Client: The target is the bacterial regulatory protein RecX.

Its sequence is: MDNDSVKKELRAVRISAMNILAGREHSIIELRKKLKKKFSKNDDIVHLDELIEIVLQQLLDDNLLNEARFTECFIRSRINKGSGPVRIRHELMERGISSELTNDYLDDSYDFWQQHIEAVRNKRFGIQLPEDYKEQTKQSRFLYQRGFSGEFIRRLFNEV

The starting minibinder is: MSEDEEILERYRRKVIRELRKSGGPSGSITPDDLNDPDAVDELFDSLPDQGKRALRILLVALRGLNEDDYD

Folding the sequences together gives this model.
Amino acid sequence: MDNDSVKKELRAVRISAMNILAGREHSIIELRKKLKKKFSKNDDIVHLDELIEIVLQQLLDDNLLNEARFTECFIRSRINKGSGPVRIRHELMERGISSELTNDYLDDSYDFWQQHIEAVRNKRFGIQLPEDYKEQTKQSRFLYQRGFSGEFIRRLFNEV
Amino acid sequence: MSEDEEILERYRRKVIRELRKSGGPSGSITPDDLNDPDAVDELFDSLPDQGKRALRILLVALRGLNEDDYD
Repeated sequence: MDNDSVKKELRAVRISAMNILAGREHSIIELRKKLKKKFSKNDDIVHLDELIEIVLQQLLDDNLLNEARFTECFIRSRINKGSGPVRIRHELMERGISSELTNDYLDDSYDFWQQHIEAVRNKRFGIQLPEDYKEQTKQSRFLYQRGFSGEFIRRLFNEV
Repeated sequence: MSEDEEILERYRRKVIRELRKSGGPSGSITPDDLNDPDAVDELFDSLPDQGKRALRILLVALRGLNEDDYD
């Protein structure tokens, strides 16, 4: 494999990565997976894993890849989609984001999350609270799946 | 035309489109604007997230062309 071939391959991976990042922020793990998937079918690329790691480091150095920026954008997007904090933490962990970085951006205010769970429930079920325990259990299951803890759910339904 | 120059033109056009969508300053973005830190800061402040990402790519492409001048 000659230097011109390696330079062309590195440039192709880098251009593809920039196009991916133009669409949205990514974590390092997300971008690595997308690049490996895109280029793994090309039998002509020797040492693809090494090329990808070089490109990832270039993008970090250039600030085109930034996990703090990804984390902020991810949290904002998931809150807007009705996710609770337990699910958001889990999804960020799956994407390689440390608890420390998550804590820099995830609001820890009790009042914020209590207002958010109320908004999420009202949007799905309407303003009226459930009249029987079967409907309350249904709504609780939905809110657990959205990533709200039992504490927030119990308070929502006036359980002390 | 080098690939860096093609990337520069592509993302310059994208930044301009995003500025127009957000009601920010319209018109062309010159290389002098991109070398002025105050102008760059104003551009970032005027852009939505999609435009900010395009502007970062644009600045990296411009830096690549300027580094060729030192060789």

Consultant: Every structure and outcome here is a model's prediction, with no experimental measurement behind it.

Client: How does the binder fare with R10Q in helix 1 and R56A in helix 4?

Consultant: Predicted binding is greatly reduced. Binder R10 only grazes target N19, while binder R56 forms a salt bridge with target E25 and lies against target R69, despite their like charges. Alanine can keep neither contact, and the variant has no reliable placement. R56A is the likelier cause, though the replacements come together.

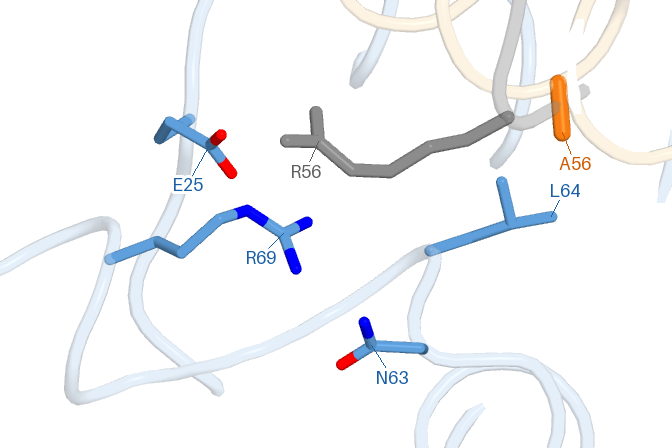
R56A near target E25 and R69, with the old side chain gray, the new one orange and target residues blue. Here and below, any dashes link polar atoms that lie close in one sampled model; the text counts only contacts that most of the models share.

Client: What about I7L in helix 1 with R53Y in helix 4?

Consultant: It comes out far behind the starting design in the prediction. Binder I7 only brushes target I15 and M18, but binder R53 hydrogen-bonds to the target backbone at L21, A22 and G23. Tyrosine lacks arginine's several hydrogen-bond donors, which may explain why no dependable complex emerges.

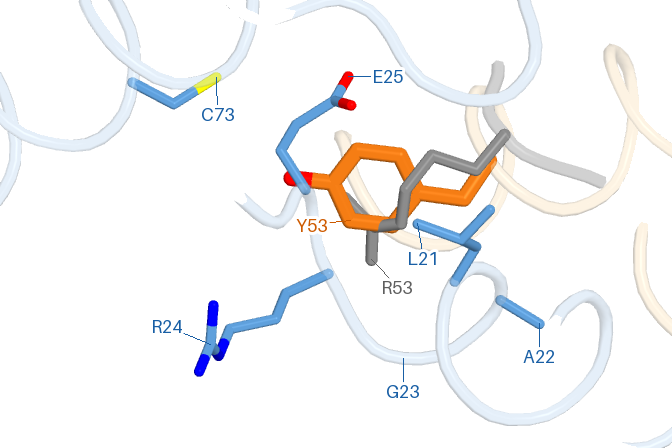
R53Y beside the target stretch from L21 to E25.

Client: And R53V with I57Y, a helical turn apart?

Consultant: This is a much poorer predicted binder, with no settled position on the target. Valine cannot make arginine's side-chain hydrogen bonds. Binder I57 nestles among target M18, A22 and L64, where tyrosine may be too bulky. Either replacement could be responsible.

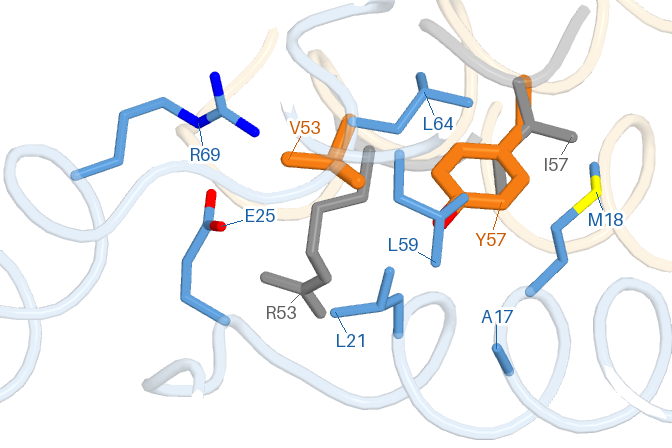
R53V and I57Y with target M18, L21, E25 and L64.

Client: What does A54F in helix 4 do alone?

Consultant: Predicted binding is improved. Binder A54 has no steady contact, whereas phenylalanine reaches target A22. The ring probably helps by covering more of that small nonpolar residue. This variant becomes the incumbent, the best design so far, on which new replacements are made and judged.

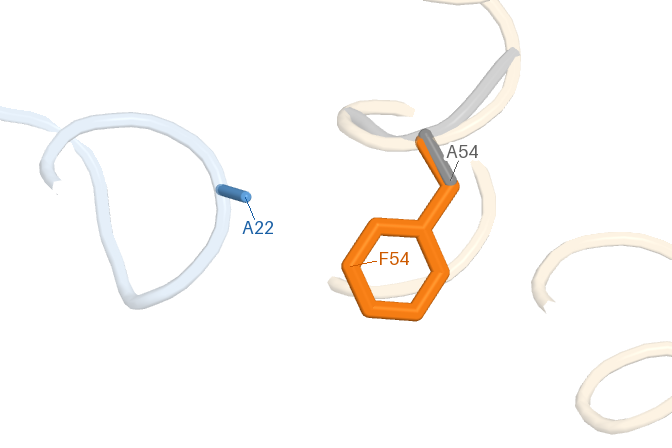
A54F beside target A22.

Client: Suppose it gains D49Y and R56Q, both in helix 4.

Consultant: That falls far behind the incumbent in the prediction. Binder D49 pairs with target R76, and binder R56 with target E25. Neutral side chains can form neither salt bridge, a plausible reason why the variant cannot be placed with confidence.

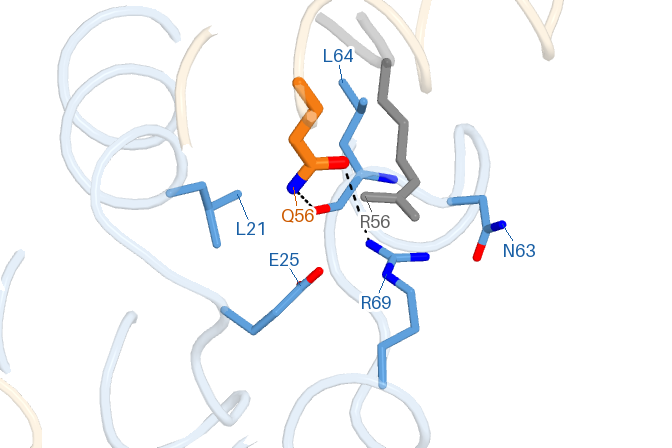
R56Q near target E25 and R69.

Client: How about R56D with I57Q?

Consultant: Predicted binding is sharply reduced, and the bound arrangement is uncertain. Aspartate would face target E25 with a like charge where arginine offers an opposite one. Glutamine would put a polar amide into isoleucine's nonpolar spot among target M18, A22 and L64. Both could hurt.

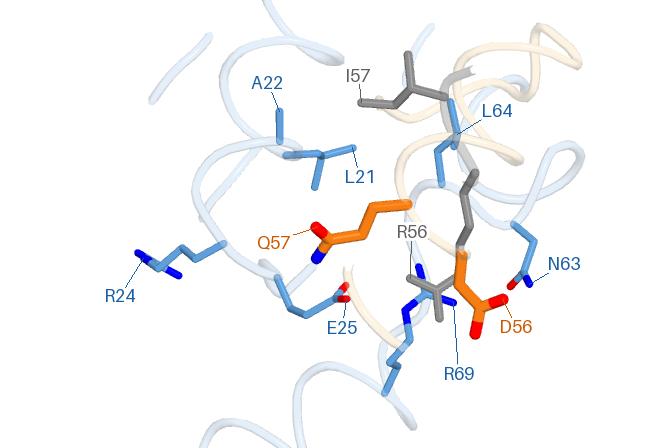
I57Q and R56D, laid onto the incumbent's pose, near target A22, E25, L64 and R69.

Client: What happens with E3Y in helix 1 and I57L?

Consultant: The variant is a poorer predicted binder. Binder position 3 trades a salt bridge with target R11 for contact with target I15. Leucine keeps isoleucine's partners, target M18, A22 and L64. Elsewhere, binder Y11 loses target N19 and A22, and binder R63 comes near the like-charged target R14. The lost bridge or a shift in seating could explain the decline.

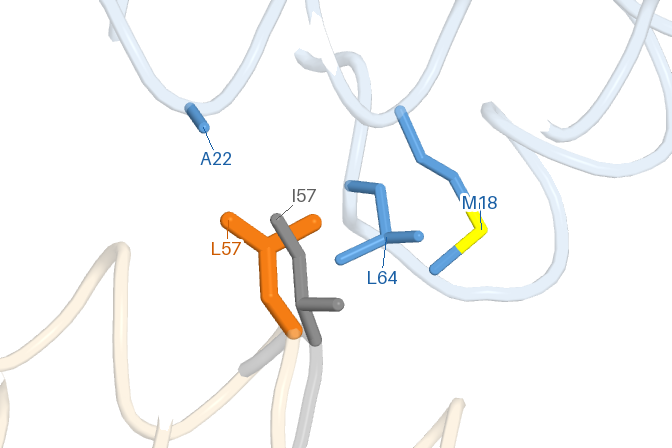
I57L among target M18, A22 and L64.

Client: And D49E with R56H?

Consultant: It comes out far behind in the prediction, without a trustworthy pose. Glutamate keeps the charge that pairs with target R76 but holds it farther out. Histidine, shorter than arginine and mostly neutral, is an unlikely salt-bridge partner for target E25. Their effects cannot be separated.

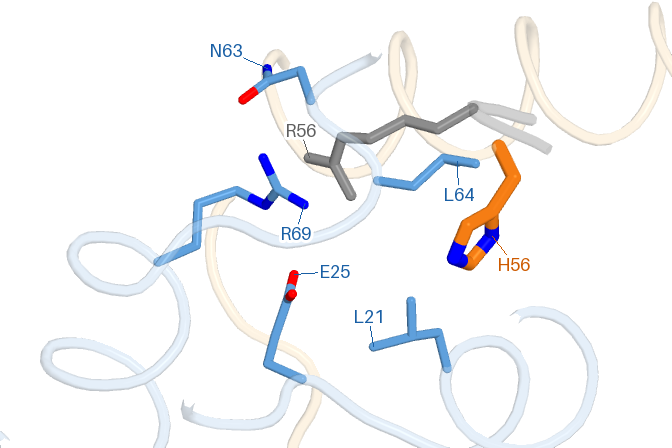
R56H near target E25 and R69.

Client: What does V60Y in helix 4 do?

Consultant: Predicted binding is reduced. Valine rests against target D62 and L64, and tyrosine additionally reaches target R14, M18 and L59. However, binder R53 loses its hydrogen bond to the backbone of target L21, and binder E3 its packing against target R11. The ring may nudge the binder out of position, so more contacts need not mean a better fit.

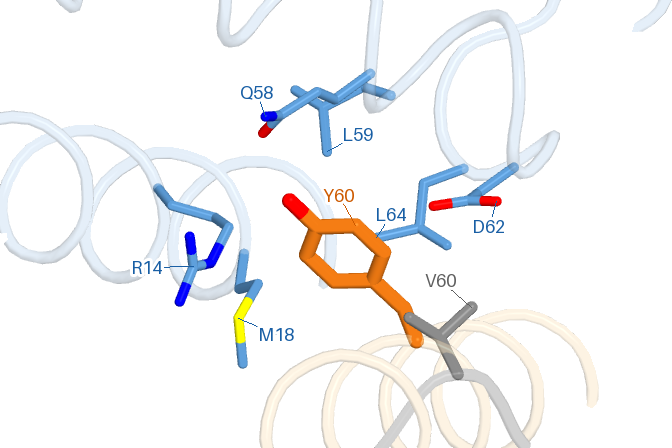
V60Y among target R14, M18, L59, D62 and L64.

Client: And D49Y by itself?

Consultant: That gives a far poorer predicted binder, with no convincing placement. Losing the salt bridge to target R76 is the natural explanation, though tyrosine's bulk may contribute. Since this replacement suffices alone, its earlier pairing with R56Q says little about binder position 56.

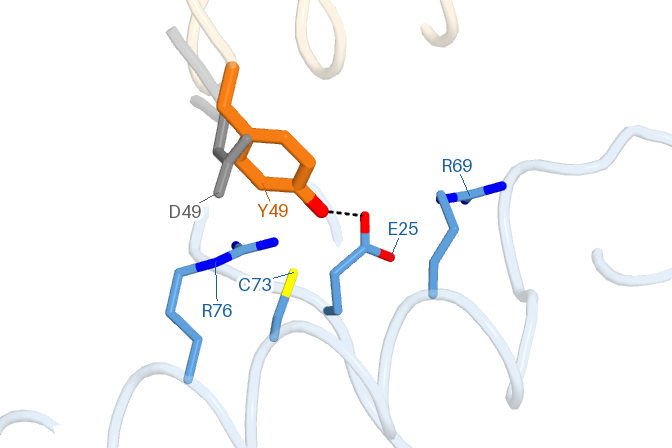
D49Y near target R69, C73 and R76.

Client: What about D4Y with I7L, both in helix 1?

Consultant: This variant comes out ahead in the prediction, and both replacements carry forward. Binder D4 has no steady partner in the incumbent, while tyrosine lightly touches target R14. Binder I7 meets target I15, and leucine adds target M18. Binder R10 also gains a hydrogen bond to target N19, and binder V60 reaches target M18, though binder I57 loses target L64. Fuller coverage of the methionine may be the benefit. The result also points to R53Y as the likelier trouble in the earlier pairing with I7L.

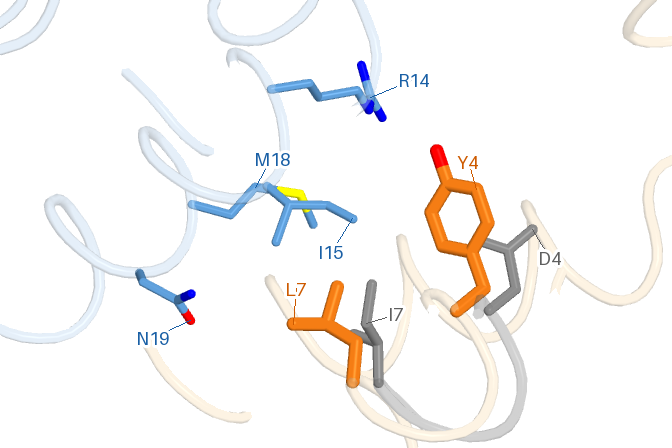
I7L and D4Y with target R14, I15, M18 and N19.

Client: From there, how does Y4V with I57Q fare?

Consultant: Predicted binding is greatly reduced, and no clear pose appears. Binder Y4 has only a glancing contact with target R14 to lose, while binder I57 lies against target M18 and A22. Both variants containing I57Q fare badly, suggesting that this patch disfavors a polar group.

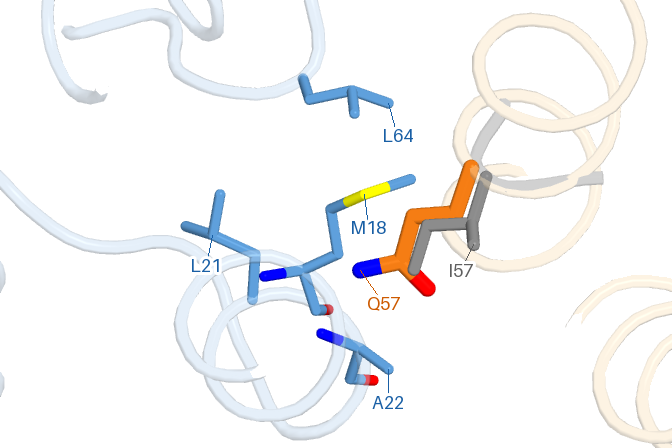
I57Q, laid onto the incumbent's pose, near target M18, A22 and L64.

Client: And R10K with I57V?

Consultant: This is a better predicted binder and the new incumbent. Lysine preserves the hydrogen bond to target N19, and valine, smaller but still branched and nonpolar, stays against target M18 and A22. Binder Y4 gains a hydrogen bond to target R14, and binder R53 settles against target A22. Closer seating is possible, but the replaced residues' own contacts do not explain the gain.

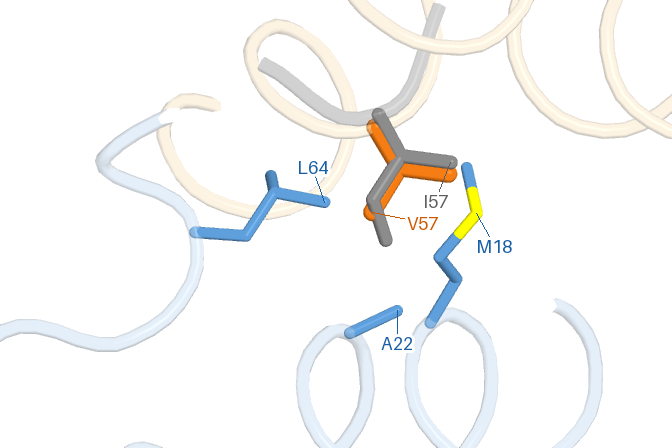
I57V with target M18, A22 and L64.

Client: What comes of E3A with V57A?

Consultant: The prediction puts it far behind, with its placement unresolved. Binder E3 lies along target R11 and I15, and binder V57 covers target M18 and A22. Alanines probably leave gaps at both sites, though neither replacement is isolated.

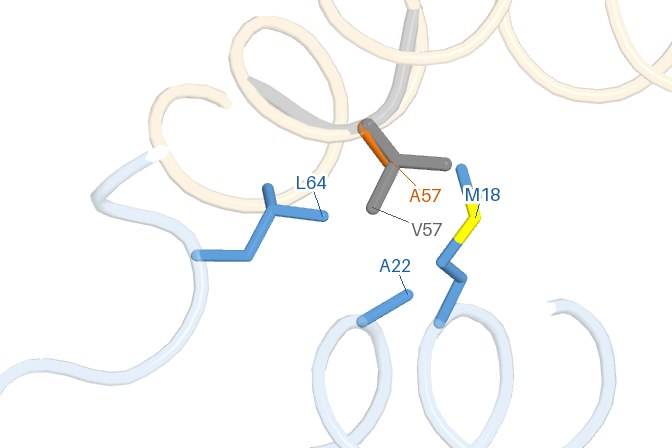
V57A, laid onto the incumbent's pose, near target M18, A22 and L64.

Client: How about E3Q with Y4E?

Consultant: Predicted binding is essentially unchanged, so the incumbent stays. Glutamine keeps target I15 but loses target R11. At binder position 4, glutamate exchanges tyrosine's packing against target R11 and hydrogen bond to target R14 for a salt bridge with that same R11. Meanwhile binder D68 loses its own bridge to it, so gains and losses may cancel.

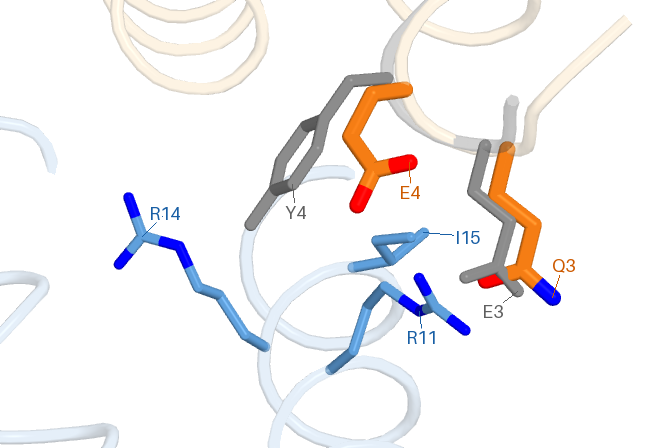
E3Q and Y4E with target R11, R14 and I15.

Client: And R53Y with R56H?

Consultant: It is a much poorer predicted binder, lacking any dependable pose. Binder R53 hydrogen-bonds to the target backbone at A22 and G23, and binder R56 pairs with target E25. The rings presumably cannot reproduce the arginines' reach and charge.

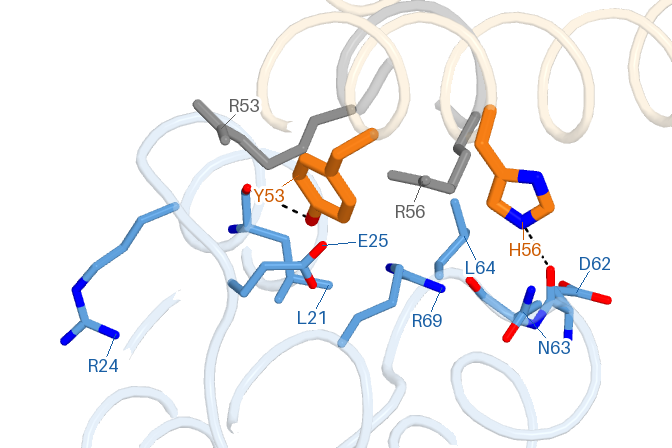
R53Y and R56H near target R24, E25 and R69.

Client: What do G64L and D68E in helix 4 do?

Consultant: Predicted binding is improved, and both join the incumbent. Binder G64 has no lasting contact, whereas leucine lies against target R14 and M18. Glutamate retains aspartate's salt bridge with target R11. The added packing is a plausible reason, and both new residues generally favor helices more than the old ones, but neither earns the credit alone.

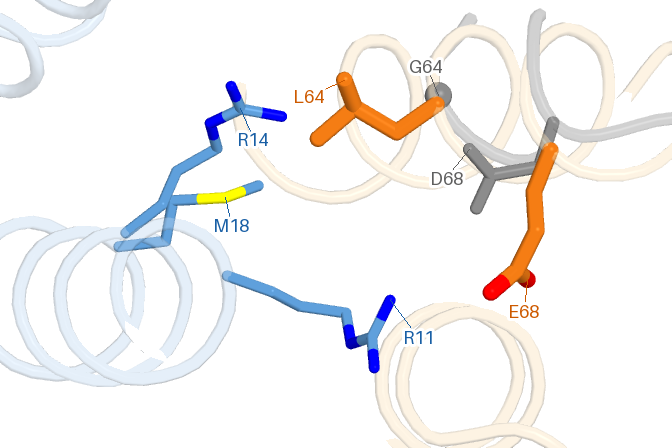
G64L and D68E with target R11, R14 and M18.

Client: What about S22A in the binder's helix 1 and S46A in its helix 3?

Consultant: The variant comes out about level in the prediction and is not kept. Neither position has a steady target contact as serine or as alanine, which fits the lack of effect.

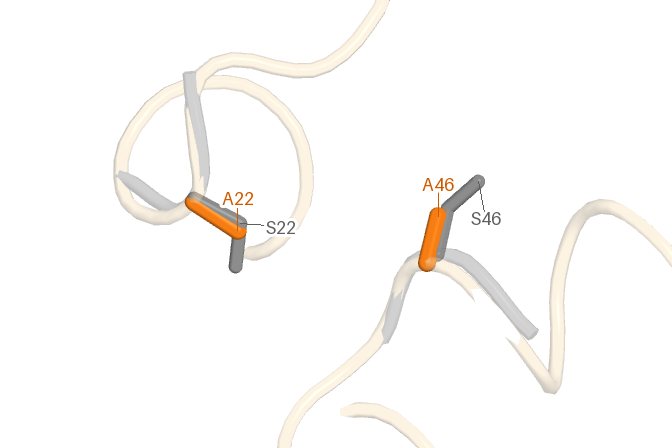
S22A and S46A, with no target residue close enough to draw.

Client: And V57E with A61M in helix 4?

Consultant: Predicted binding is heavily reduced, with no reliable complex. Glutamate would bury a charge where valine meets target M18 and A22. Binder A61 just skims target M18, and a long methionine there might crowd it. Either could account for the result.

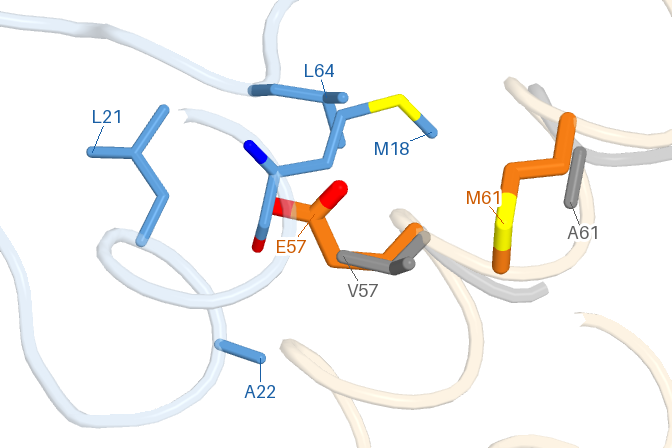
V57E and A61M, laid onto the incumbent's pose, near target M18, L21, A22 and L64.

Client: Which design is best overall?

Consultant: The incumbent carrying D4Y, I7L, R10K, A54F, I57V, G64L and D68E. It comes out far ahead of the start in the prediction, with a confidently modelled interface.

Its sequence is: MSEYEELLEKYRRKVIRELRKSGGPSGSITPDDLNDPDAVDELFDSLPDQGKRFLRVLLVALRLLNEEDYD

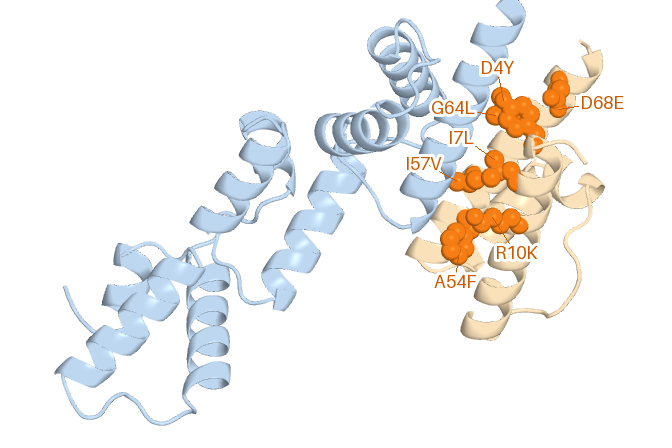
The whole final complex, with the target pale blue, the binder pale orange and side chains that differ from the start as orange spheres.

Client: What does this target want from a binder?

Consultant: The predictions favor nonpolar coverage of target I15, M18 and A22, supplied by binder L7 in helix 1 and binder F54, V57, V60 and L64 in helix 4. Fit matters more than bulk: a ring helps at binder position 54, but valine is preferred to tyrosine at 60. Binder position 57 suits valine or isoleucine. Variants with leucine, alanine, tyrosine, glutamine or glutamate there all fall behind, though each includes a second replacement.

Around that patch, they favor complementary charges: binder D49 for target R76, binder E3 and E68 for target R11, and binder R63 for target D62. Hydrogen bonds link binder Y4 to target R14, and binder K10 and Y11 to target N19.

They also favor keeping binder R53, which grips the target backbone, and binder R56. Neither is replaced alone, and the role of R56 is less clear, since in the final design it lies against target R69 without the bridge to target E25. The things to avoid are giving up these arginines, putting tyrosine in place of binder D49, and bringing polarity, charge or a poorly fitting shape to binder position 57.